A nanobody against a GP-PDE domain protein

A lysine lies in a loop of the target, a GP-PDE domain-containing protein from Chloroflexota, placing a positive charge in a site it shares with acidic side chains and phenylalanine rings. The binder facing it is a 117-residue nanobody. All structures and effects on binding described here are computed, not measured.

Target sequence: MMNFLDHERTLNIAHRGASSVAPANTLAAFEKAVELGADGIEFDVHLSADGAPVVIHNFTVDETTNGSGRVADMSLAQLEELDAGSYFDPAFAGERIPTLAQVLEAVGSRLLLNIELKHFSPRDNGLERAVIAQIEQYQRGRDNDNRILLSSFNPFSLRRAKKIAPYIPVGLLYALELPLPLRRAWLAPLAPHEARHPKHTMVNASYMDWAQRRGYRVNTWAVNDSDEMRRLIALGVDGIITPVPDVLHSILDM

Starting nanobody: QVQLQESGGGLVEAGGSLRLSCLGSGLLDNYLAVGWFRQAPGKEREFVASIIIGWGITNYADSVKGRFTISRDNAKNTVYLQMSSLKPEDTAVYYCAGLDDDVNYVWGQGTQVTVSS

In silico complex, binder last:
């Protein structure tokens, strides 16, 4: 069984689930990712006002629900009332913002889980501890098998995660469009990490040679184009994060 | 849909000051960084200044260092560009841009700054 640290081919990771055909960051999108042959999913986690890890991309609910406001200002009970599916298509009316616990229970045995920690400030807001507590509860009585990876653009978030649970692999997200010091990951020494998660346009043969010499796994994002997928597979990336896992699945089966 | 709105542009004499504002409905919360770019007639759009949201780290183009200051007002969810010691060569349309965590730029409509000699 493949995991984030030990795999025989490029991992097919569904970006926010199968987000091209189901509403992003919902159980529907995650179940669709299973159906379409993804090896894993990547999804985004915030804290509610009352400290519950919830699965949604933006810091506000406005774009992907029928509500408005900041996730951090809403209780879990308030967030659970929102429709997170109708914005995408009426067929998904009634999809909810999932909790992390619901995702772990629903798909954690079938999919690798790349959990993005959505906290851009250096200040500790408790997100990492809350997420790791739920991972550890889910893993009780199970072996640690590197099937869960935490990622972030924020090296302080990864530093906190490594202090709490050094055995959970982490990935540093970055891209050339970011301002310094984030652009070239100048703050990467703040946190030990097993993976680099560069935007796909950064990845070439020189980049992969550098990463392999350092022992980094490379999970690149977000890739929609089949020719780009073929290029990245040929370069030997460890994972491709894509909203179209069916397209990538077809390429990997060849 | 999230939109950026610039304000504060106008006509000013050389040596003068202006403050530009960038406001978006919930926008700063969703961005890794917010910045200012400018475009003079017949020239390509160029970077002016940026601030990493939540970190407070700023970056400036060499041509504006010491004269321009980018800042954020958390309570107003607004990013400012304080421009001082303005020169005629600062004349341009100034654009606010937000960099989201898909690493796409979202652009405002622009505001004209004209510095007269």
């Amino acid at each position: 069984m493949m995991n984030f640290l030990d795999h025989e081919r490029t991992l097919n990771i569904a970006h926010r689930g199968a987000s091209s055909v189901a509403p992003a960051n919902t159980l529907a999108a995650f179940e669709k990712a299973v159906e379409l042959g993804a090896d894993g999913i990547e999804f985004d986690v915030h804290l509610s006002a009352d400290g519950a890890p919830v699965v949604i991309h933006n810091f506000t609910v406005d774009e992907t629900t029928n509500g408005s406001g900041r996730v951090a200002d809403m209780s879990l009970a308030q967030l659970e009332e929102l429709d997170a599916g109708s914005y995408f298509d009426p067929a998904f009316a009634g999809e909810r913002i999932p909790t992390l616990a619901q995702v772990l229970e629903a798909v954690g045995s079938r999919l690798l889980l790349n959990i993005e920690l959505k906290h851009f400030s250096p200040r500790d807001n408790g997100l990492e501890r809350a997420v790791i507590a739920q991972i550890e509860q889910y893993q009780r009585g199970r072996d640690n098998d590197n099937r869960i990876l935490l990622s972030s653009f924020n090296p302080f978030s990864l530093r906190r995660a490594k202090k709490i649970a050094p055995y959970i692999p982490v990935g540093l997200l970055y891209a050339l469009e970011l301002p310094l010091p984030l652009r070239r990951a100048w703050l990467a020494p703040l946190a030990p990490h097993e993976a680099r998660h560069p935007k796909h346009t950064m990845v070439n043969a020189s980049y992969m040679d550098w990463a392999q010499r350092r022992g980094y796994r490379v999970n690149t994002w977000a890739v929609n184009d089949s020719d780009e997928m073929r290029r990245l597979i040929a370069l030997g990336v460890d994972g491709i994060i894509t909203p179209v896992p069916d397209v990538l699945h077809s390429i990997l089966d060849m | 849909q999230v939109q950026l709105q610039e304000s504060g542009g106008g006509l000013v004499e050389a040596g003068g000051s202006l403050r530009l504002s960038c406001l978006g409905s919930g926008l700063l919360d969703n961005y890794l960084a917010v910045g200012w770019f400018r475009q003079a007639p017949g020239k390509e759009r160029e970077f002016v200044a940026s601030i990493i949201i939540g970190w407070g780290i700023t970056n400036y183009a060499d041509s504006v260092k010491g004269r321009f200051t980018i800042s954020r007002d958390n309570a107003k969810n607004t990013v400012y560009l304080q421009m001082s010691s303005l020169k005629p060569e600062d004349t341009a349309v100034y654009y606010c841009a937000g960099l989201d965590d898909d690493v796409n730029y979202v652009w405002g409509q622009g505001t004209q700054v004209t510095v007269s000699s």

Numbering is sequential along each chain and follows no antibody scheme. At the start, the nanobody's CDR3 loop forms salt bridges from D101 to that lysine, K118, and from D102 to target R16. CDR2 rests on a surface rich in proline and leucine, while CDR1 reaches target F59, R70, F120 and F153.

The first design makes the swap V103M in CDR3, and the predicted interaction gains strength over the start. Valine packs against target F153, A175, E177 and W221, with a backbone hydrogen bond to K199. Methionine loses that bond but extends the packing to target L178 and K199, suggesting that a longer, flexible chain fills the space better. M103 is carried forward.

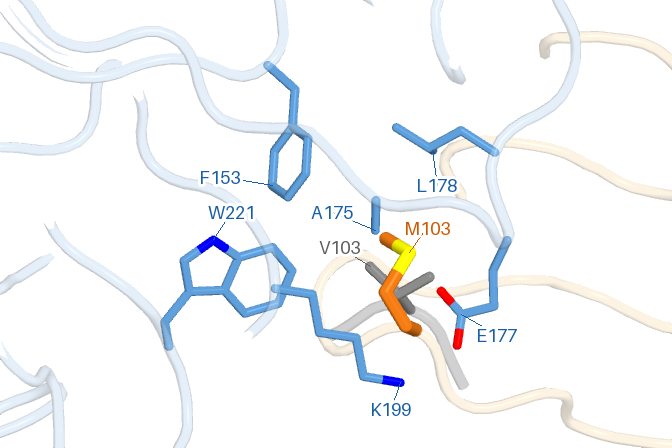
V103M beside target F153, L178, K199 and W221, with the old side chain gray, the new one orange and target residues blue. The close-ups each come from a single predicted structure, whose polar contacts are dashed; the text counts only contacts that most of the models share.

Next comes W55F in CDR2, and the prediction, in a word, is better. Tryptophan donates a hydrogen bond to the backbone of target F120 and lies against P122, N154, P155, F156, L182 and L187. Phenylalanine replaces the bond with packing on F120 and, in this model, keeps the other contacts apart from the leucines. The smaller ring may simply seat more easily. F55 is kept.

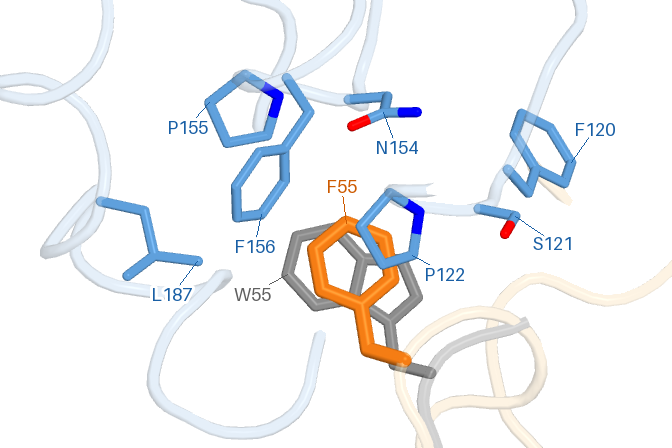
W55F among target F120, P122, P155 and F156.

The binder bearing I52V, also in CDR2, is predicted to engage the target less tightly than the best design so far. Isoleucine spans target P179 and L182, whereas valine, one carbon smaller, reaches only P179. The lost hydrophobic contact is the likely cost, and I52 stays.

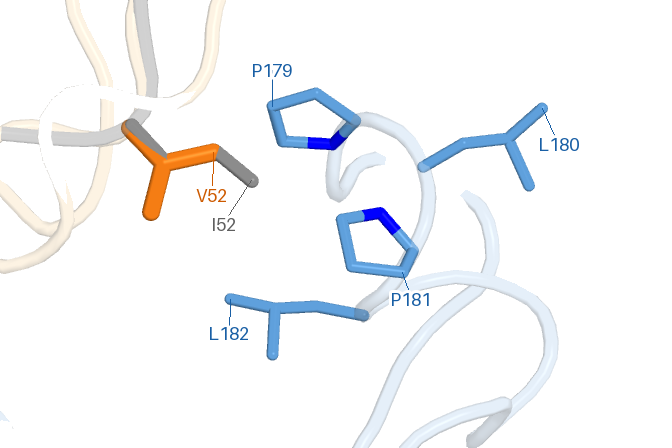
I52V next to target P179 and L182.

The variant combining N30L, I52V and D101E is computed to be a weaker binder than the best design so far. Leucine touches target T60 but cannot make the asparagine's hydrogen bonds to T60 and the F59 backbone. Valine meets target F120 and again misses L182. Glutamate keeps the bridge to target K118 and touches F59, but gives up the aspartate's hydrogen bond to H57 and its packing on F120 and F153. Since I52V is unfavorable alone, the share of the other swaps is unknown. None is kept.

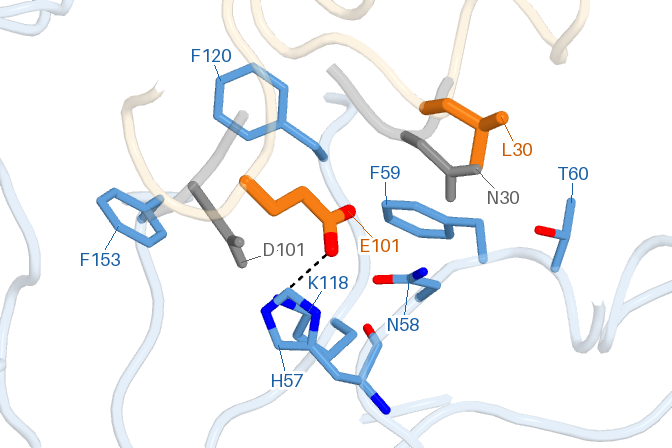
D101E and N30L with target H57, F59, T60 and K118.

The modelled verdict on N30D in CDR1 is essentially unchanged binding. Aspartate has nearly the shape of asparagine and likewise hydrogen bonds to target T60 and the F59 backbone, so the added charge seems to bring little here. The best design so far retains N30.

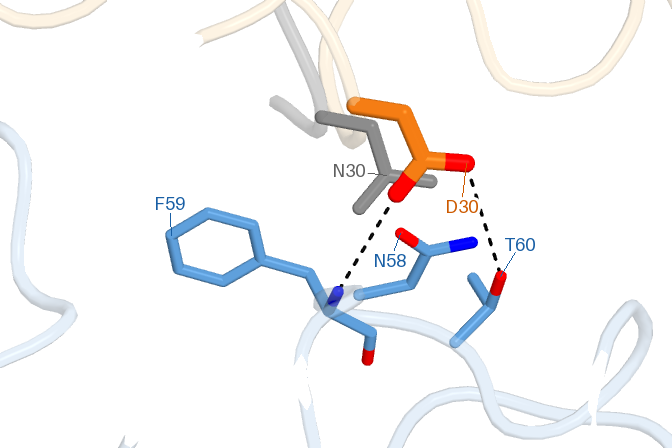
N30D beside target N58, F59 and T60.

With D29E, F55W and M103G together, the predicted interaction loses a great deal of strength. Beforehand, binder D29 only grazes target F59, while F55 and M103 are well packed. The variant cannot be placed reliably, so its contacts are unknown. Tryptophan was accommodated earlier, which makes removal of the methionine side chain a plausible but unproven cause. The swaps are dropped.

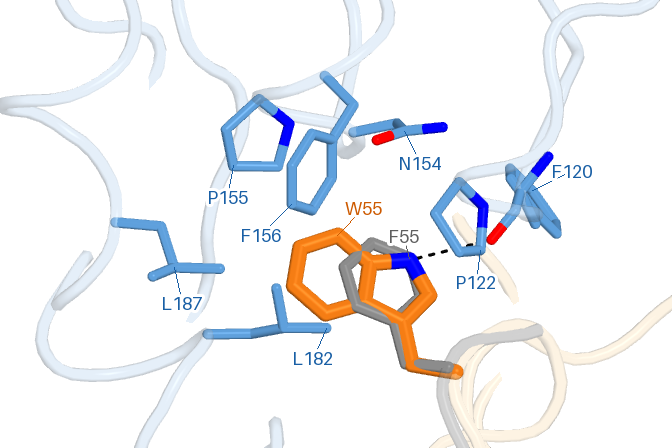
F55W with target F120, P122, P155 and F156.

For S50N in CDR2, the one-word forecast is neutral. Serine skims target P179 and asparagine rests more fully against it, but a polar amide probably gains little from a nonpolar ring. S50 remains.

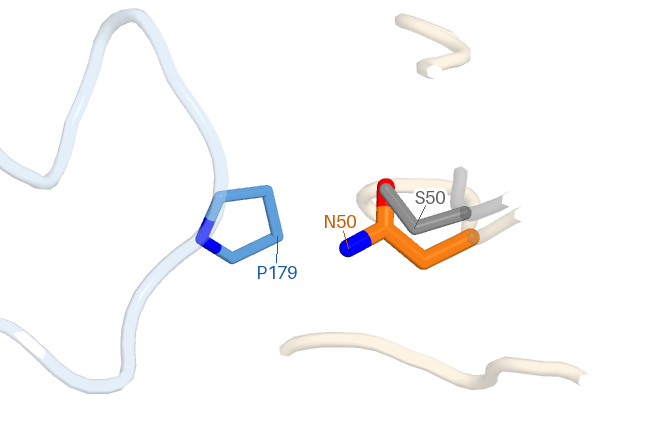
S50N next to target P179.

The binder carrying N30D, Y31L and I53V is predicted to hold the target more tightly than the best design so far. This time D30 trades the asparagine's hydrogen bonds for packing on target F59 and a salt bridge with R70. L31 brushes target F120, where tyrosine had no lasting contact, and neither residue at binder position 53 has a steady partner. The backbone of binder Q1 also gains a hydrogen bond to target E63. N30D alone was neutral, so its companions may reposition the loop or help in their own right. All three swaps are carried forward.

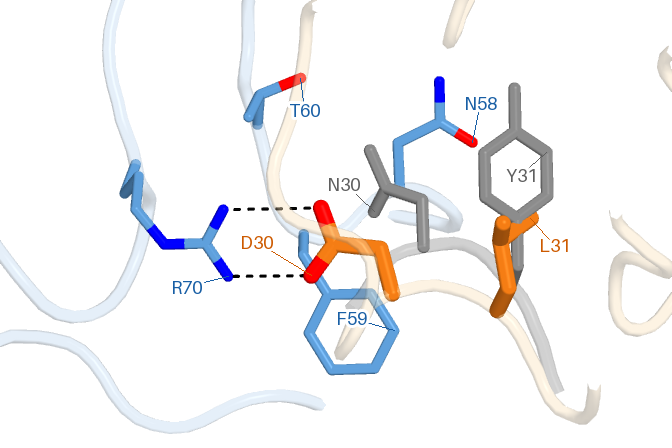
N30D and Y31L with target F59, T60 and R70.

The L31A variant is expected to be a weaker binder than the best design so far. Alanine loses only a glancing contact with target F120, but its surroundings shift: binder L27 leaves target R70, binder Q1 leaves target E63, and binder D30 moves from packing on target F59 to bonding with its backbone. Leucine may therefore help set the shape of CDR1, and it stays.

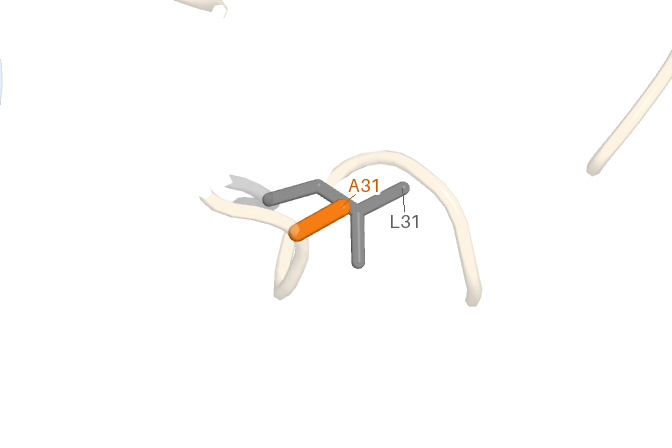
L31A, with no target residue near enough to be drawn.

The computed verdict on D102A in CDR3 is greatly reduced binding. Aspartate pairs with target R16, whereas alanine finds no stable contact. Hydrogen bonds from binder Q1 to target E63 and from binder N59 to the target L180 backbone also disappear. So large an effect from one swap suggests that the salt bridge anchors the loop, and D102 is retained.

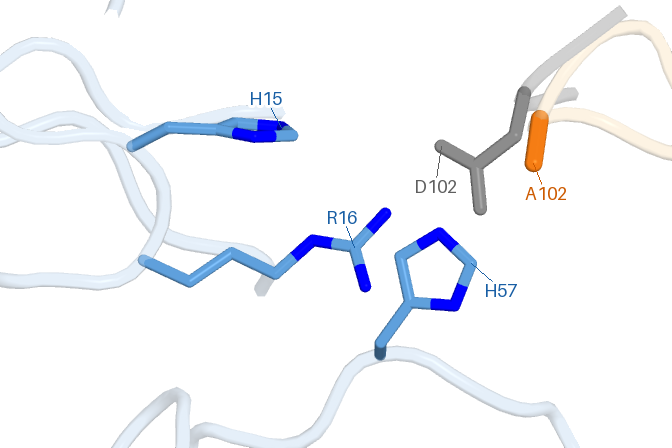
D102A beside target H15, R16 and H57.

Combining L31K, I52L and G54D makes the predicted interaction far weaker. Lysine grazes target F120 as leucine did, and L52 adds target P181 to the isoleucine's contacts. D54 presses on target S121, where glycine only skirted the loop. Meanwhile the bridge to target R70 passes from binder D30 to D29. A charged side chain may crowd a spot suited to glycine, although no design tests this alone. All three are discarded.

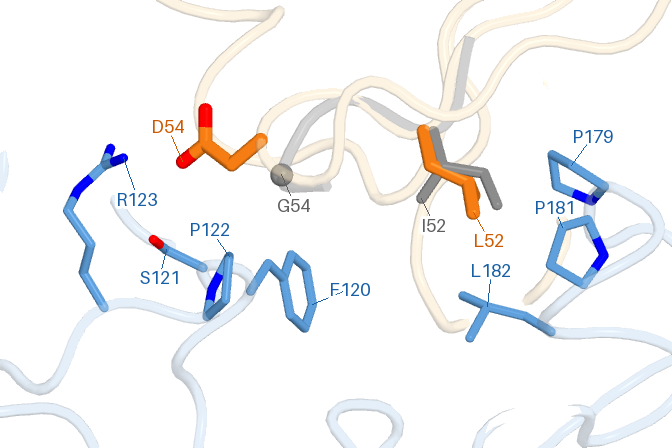
I52L and G54D with target S121, P179, P181 and L182.

The prediction for I52T, G54D and D102N is, in short, far worse. No dependable pose emerges to show new contacts. In chemical terms, threonine brings a hydroxyl to nonpolar target P179 and L182, aspartate again replaces the glycine near S121, and asparagine lacks the charge that pairs with R16. Any of these could contribute, and none is adopted.

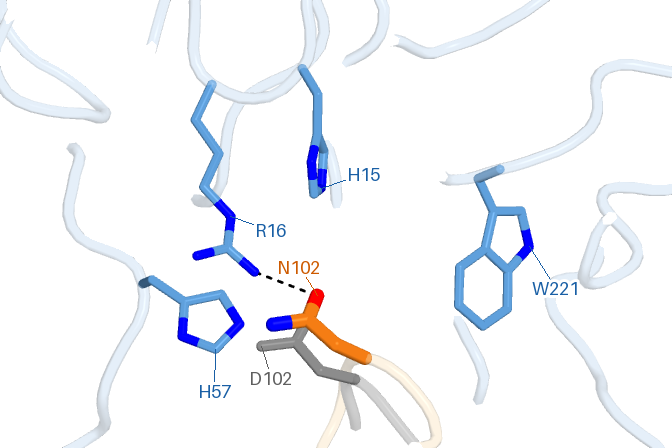
D102N with target H15, R16, H57 and W221.

With S50Y, the modelled binder engages the target less tightly than the best design so far. Tyrosine lies against target P179, which serine hardly reaches, but binder F55 loses target P155 and L187, and binder N59 loses its bond to target L180. As asparagine was tolerated here, the bulkier ring probably displaces its neighbors. Serine stays.

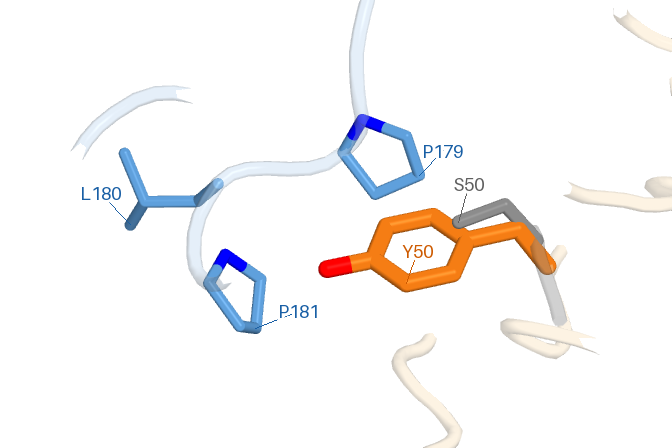
S50Y beside target P179, L180 and P181.

The L32I variant, changed in CDR1, is a weaker binder in the prediction. Both isomers contact target F120, F153 and L178, and the only loss is between binder F55 and target L187. The contacts do not really explain the result, though branching nearer the backbone may fit less well. L32 is kept.

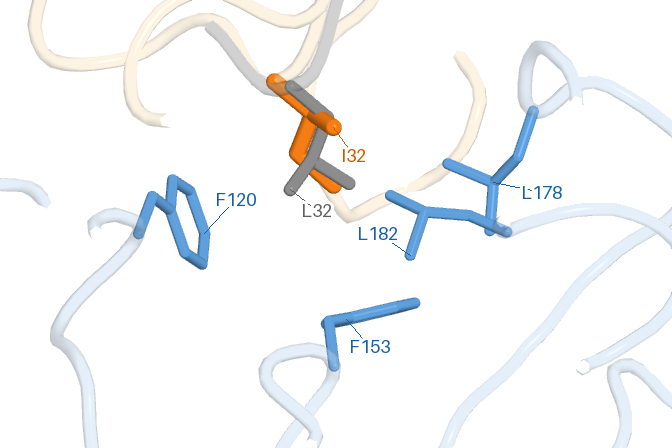
L32I among target F120, F153, L178 and L182.

The predicted verdict on L99P, M103F and Y105R, all in CDR3, is sharply reduced binding. Proline keeps only a trace of the leucine's packing on target E177 and L178, and phenylalanine preserves the methionine's contacts except for target K199. Arginine packs against target E177 and bonds to its backbone, where tyrosine scarcely touched. Proline may distort the loop, or the rigid ring may fit poorly, but the effects cannot be separated. The design is set aside.

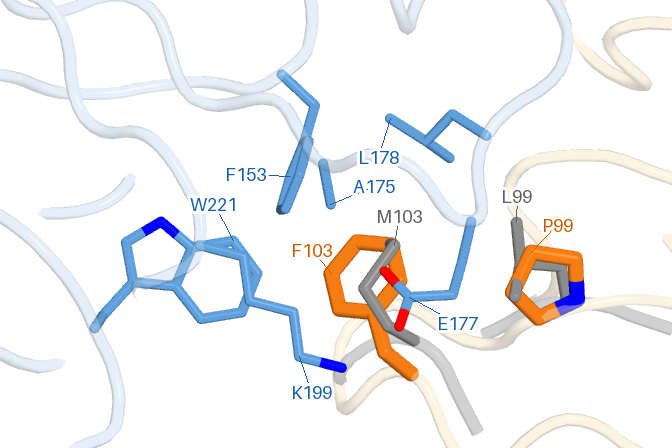
M103F and L99P with target F153, E177, L178, K199 and W221.

With L27D, D30F and G54E, the computed interaction loses much strength against the best design so far. The swaps remove the leucine resting on target R70 and the aspartate paired with it, and put an acid at binder position 54. The resulting pose is too uncertain to say which matters most, and none is retained.

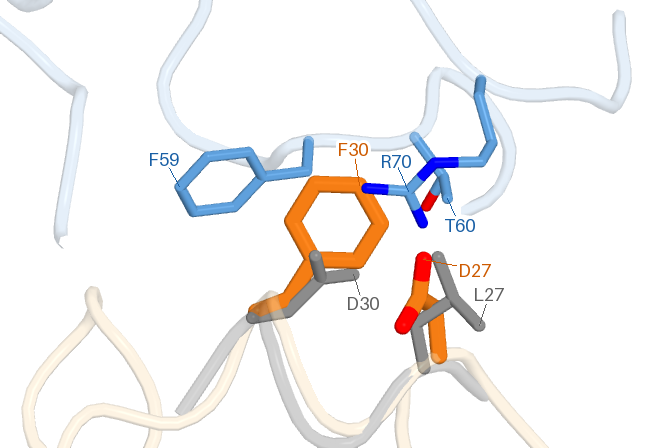
D30F and L27D laid onto the earlier design's pose, with target F59, T60 and R70.

For the CDR2 swap N59L, the prediction in a word is worse. Asparagine hydrogen bonds to the backbone of target L180. Leucine cannot, and leans on target P181 instead, while binder F55 loses target N154. The new nonpolar contact apparently does not repay the lost bond, so N59 stays.

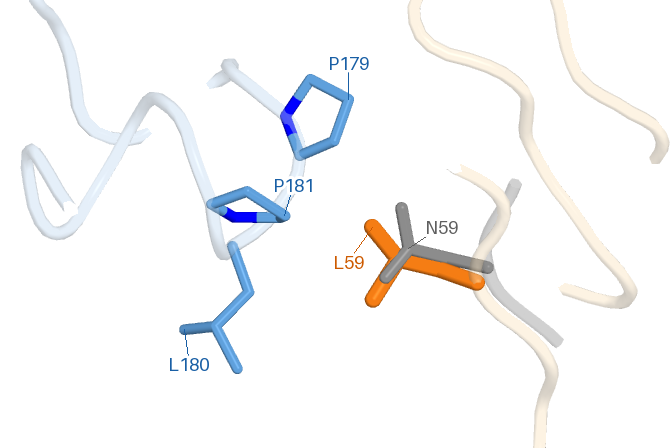
N59L beside target P179, L180 and P181.

The best design overall carries N30D, Y31L, I53V, W55F and V103M. It is predicted to bind far better than the start, with a confidently modelled interface.

Final nanobody: QVQLQESGGGLVEAGGSLRLSCLGSGLLDDLLAVGWFRQAPGKEREFVASIIVGFGITNYADSVKGRFTISRDNAKNTVYLQMSSLKPEDTAVYYCAGLDDDMNYVWGQGTQVTVSS

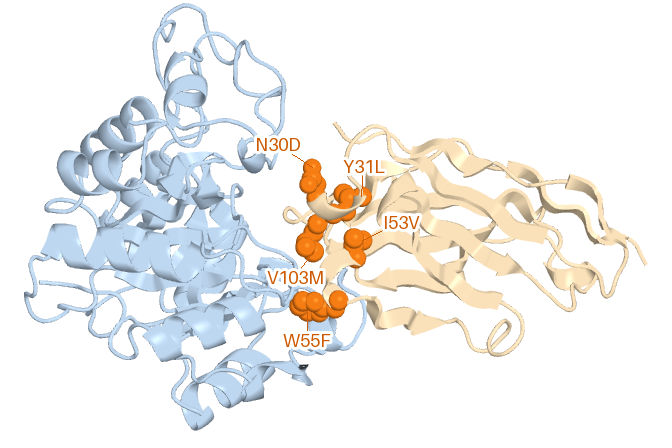
The whole final complex, with the target pale blue, the binder pale orange and side chains that differ from the start as orange spheres.

The predictions favor a binder that combines well-placed acids with closely fitted nonpolar side chains. The clearest need is the aspartate at binder position 102, facing target R16. Binder D101 and D30 pair with target K118 and R70, although their separate worth is less certain. For packing, the favored binder residues are methionine at 103 against target F153 and W221, phenylalanine at 55 against target P122 and F156, isoleucine at 52 across target P179 and L182, and leucine at 32 against target F120 and F153. Binder L31 appears to support CDR1, and N59 supplies a hydrogen bond to the target backbone.

The predictions disfavor removing the acid at binder position 102, shortening 31 or 52, putting isoleucine at 32 or a large ring at 50, and replacing the amide at 59 with leucine. Acids at 54, proline at 99 and glycine at 103 also warrant caution, though they appear only alongside other swaps.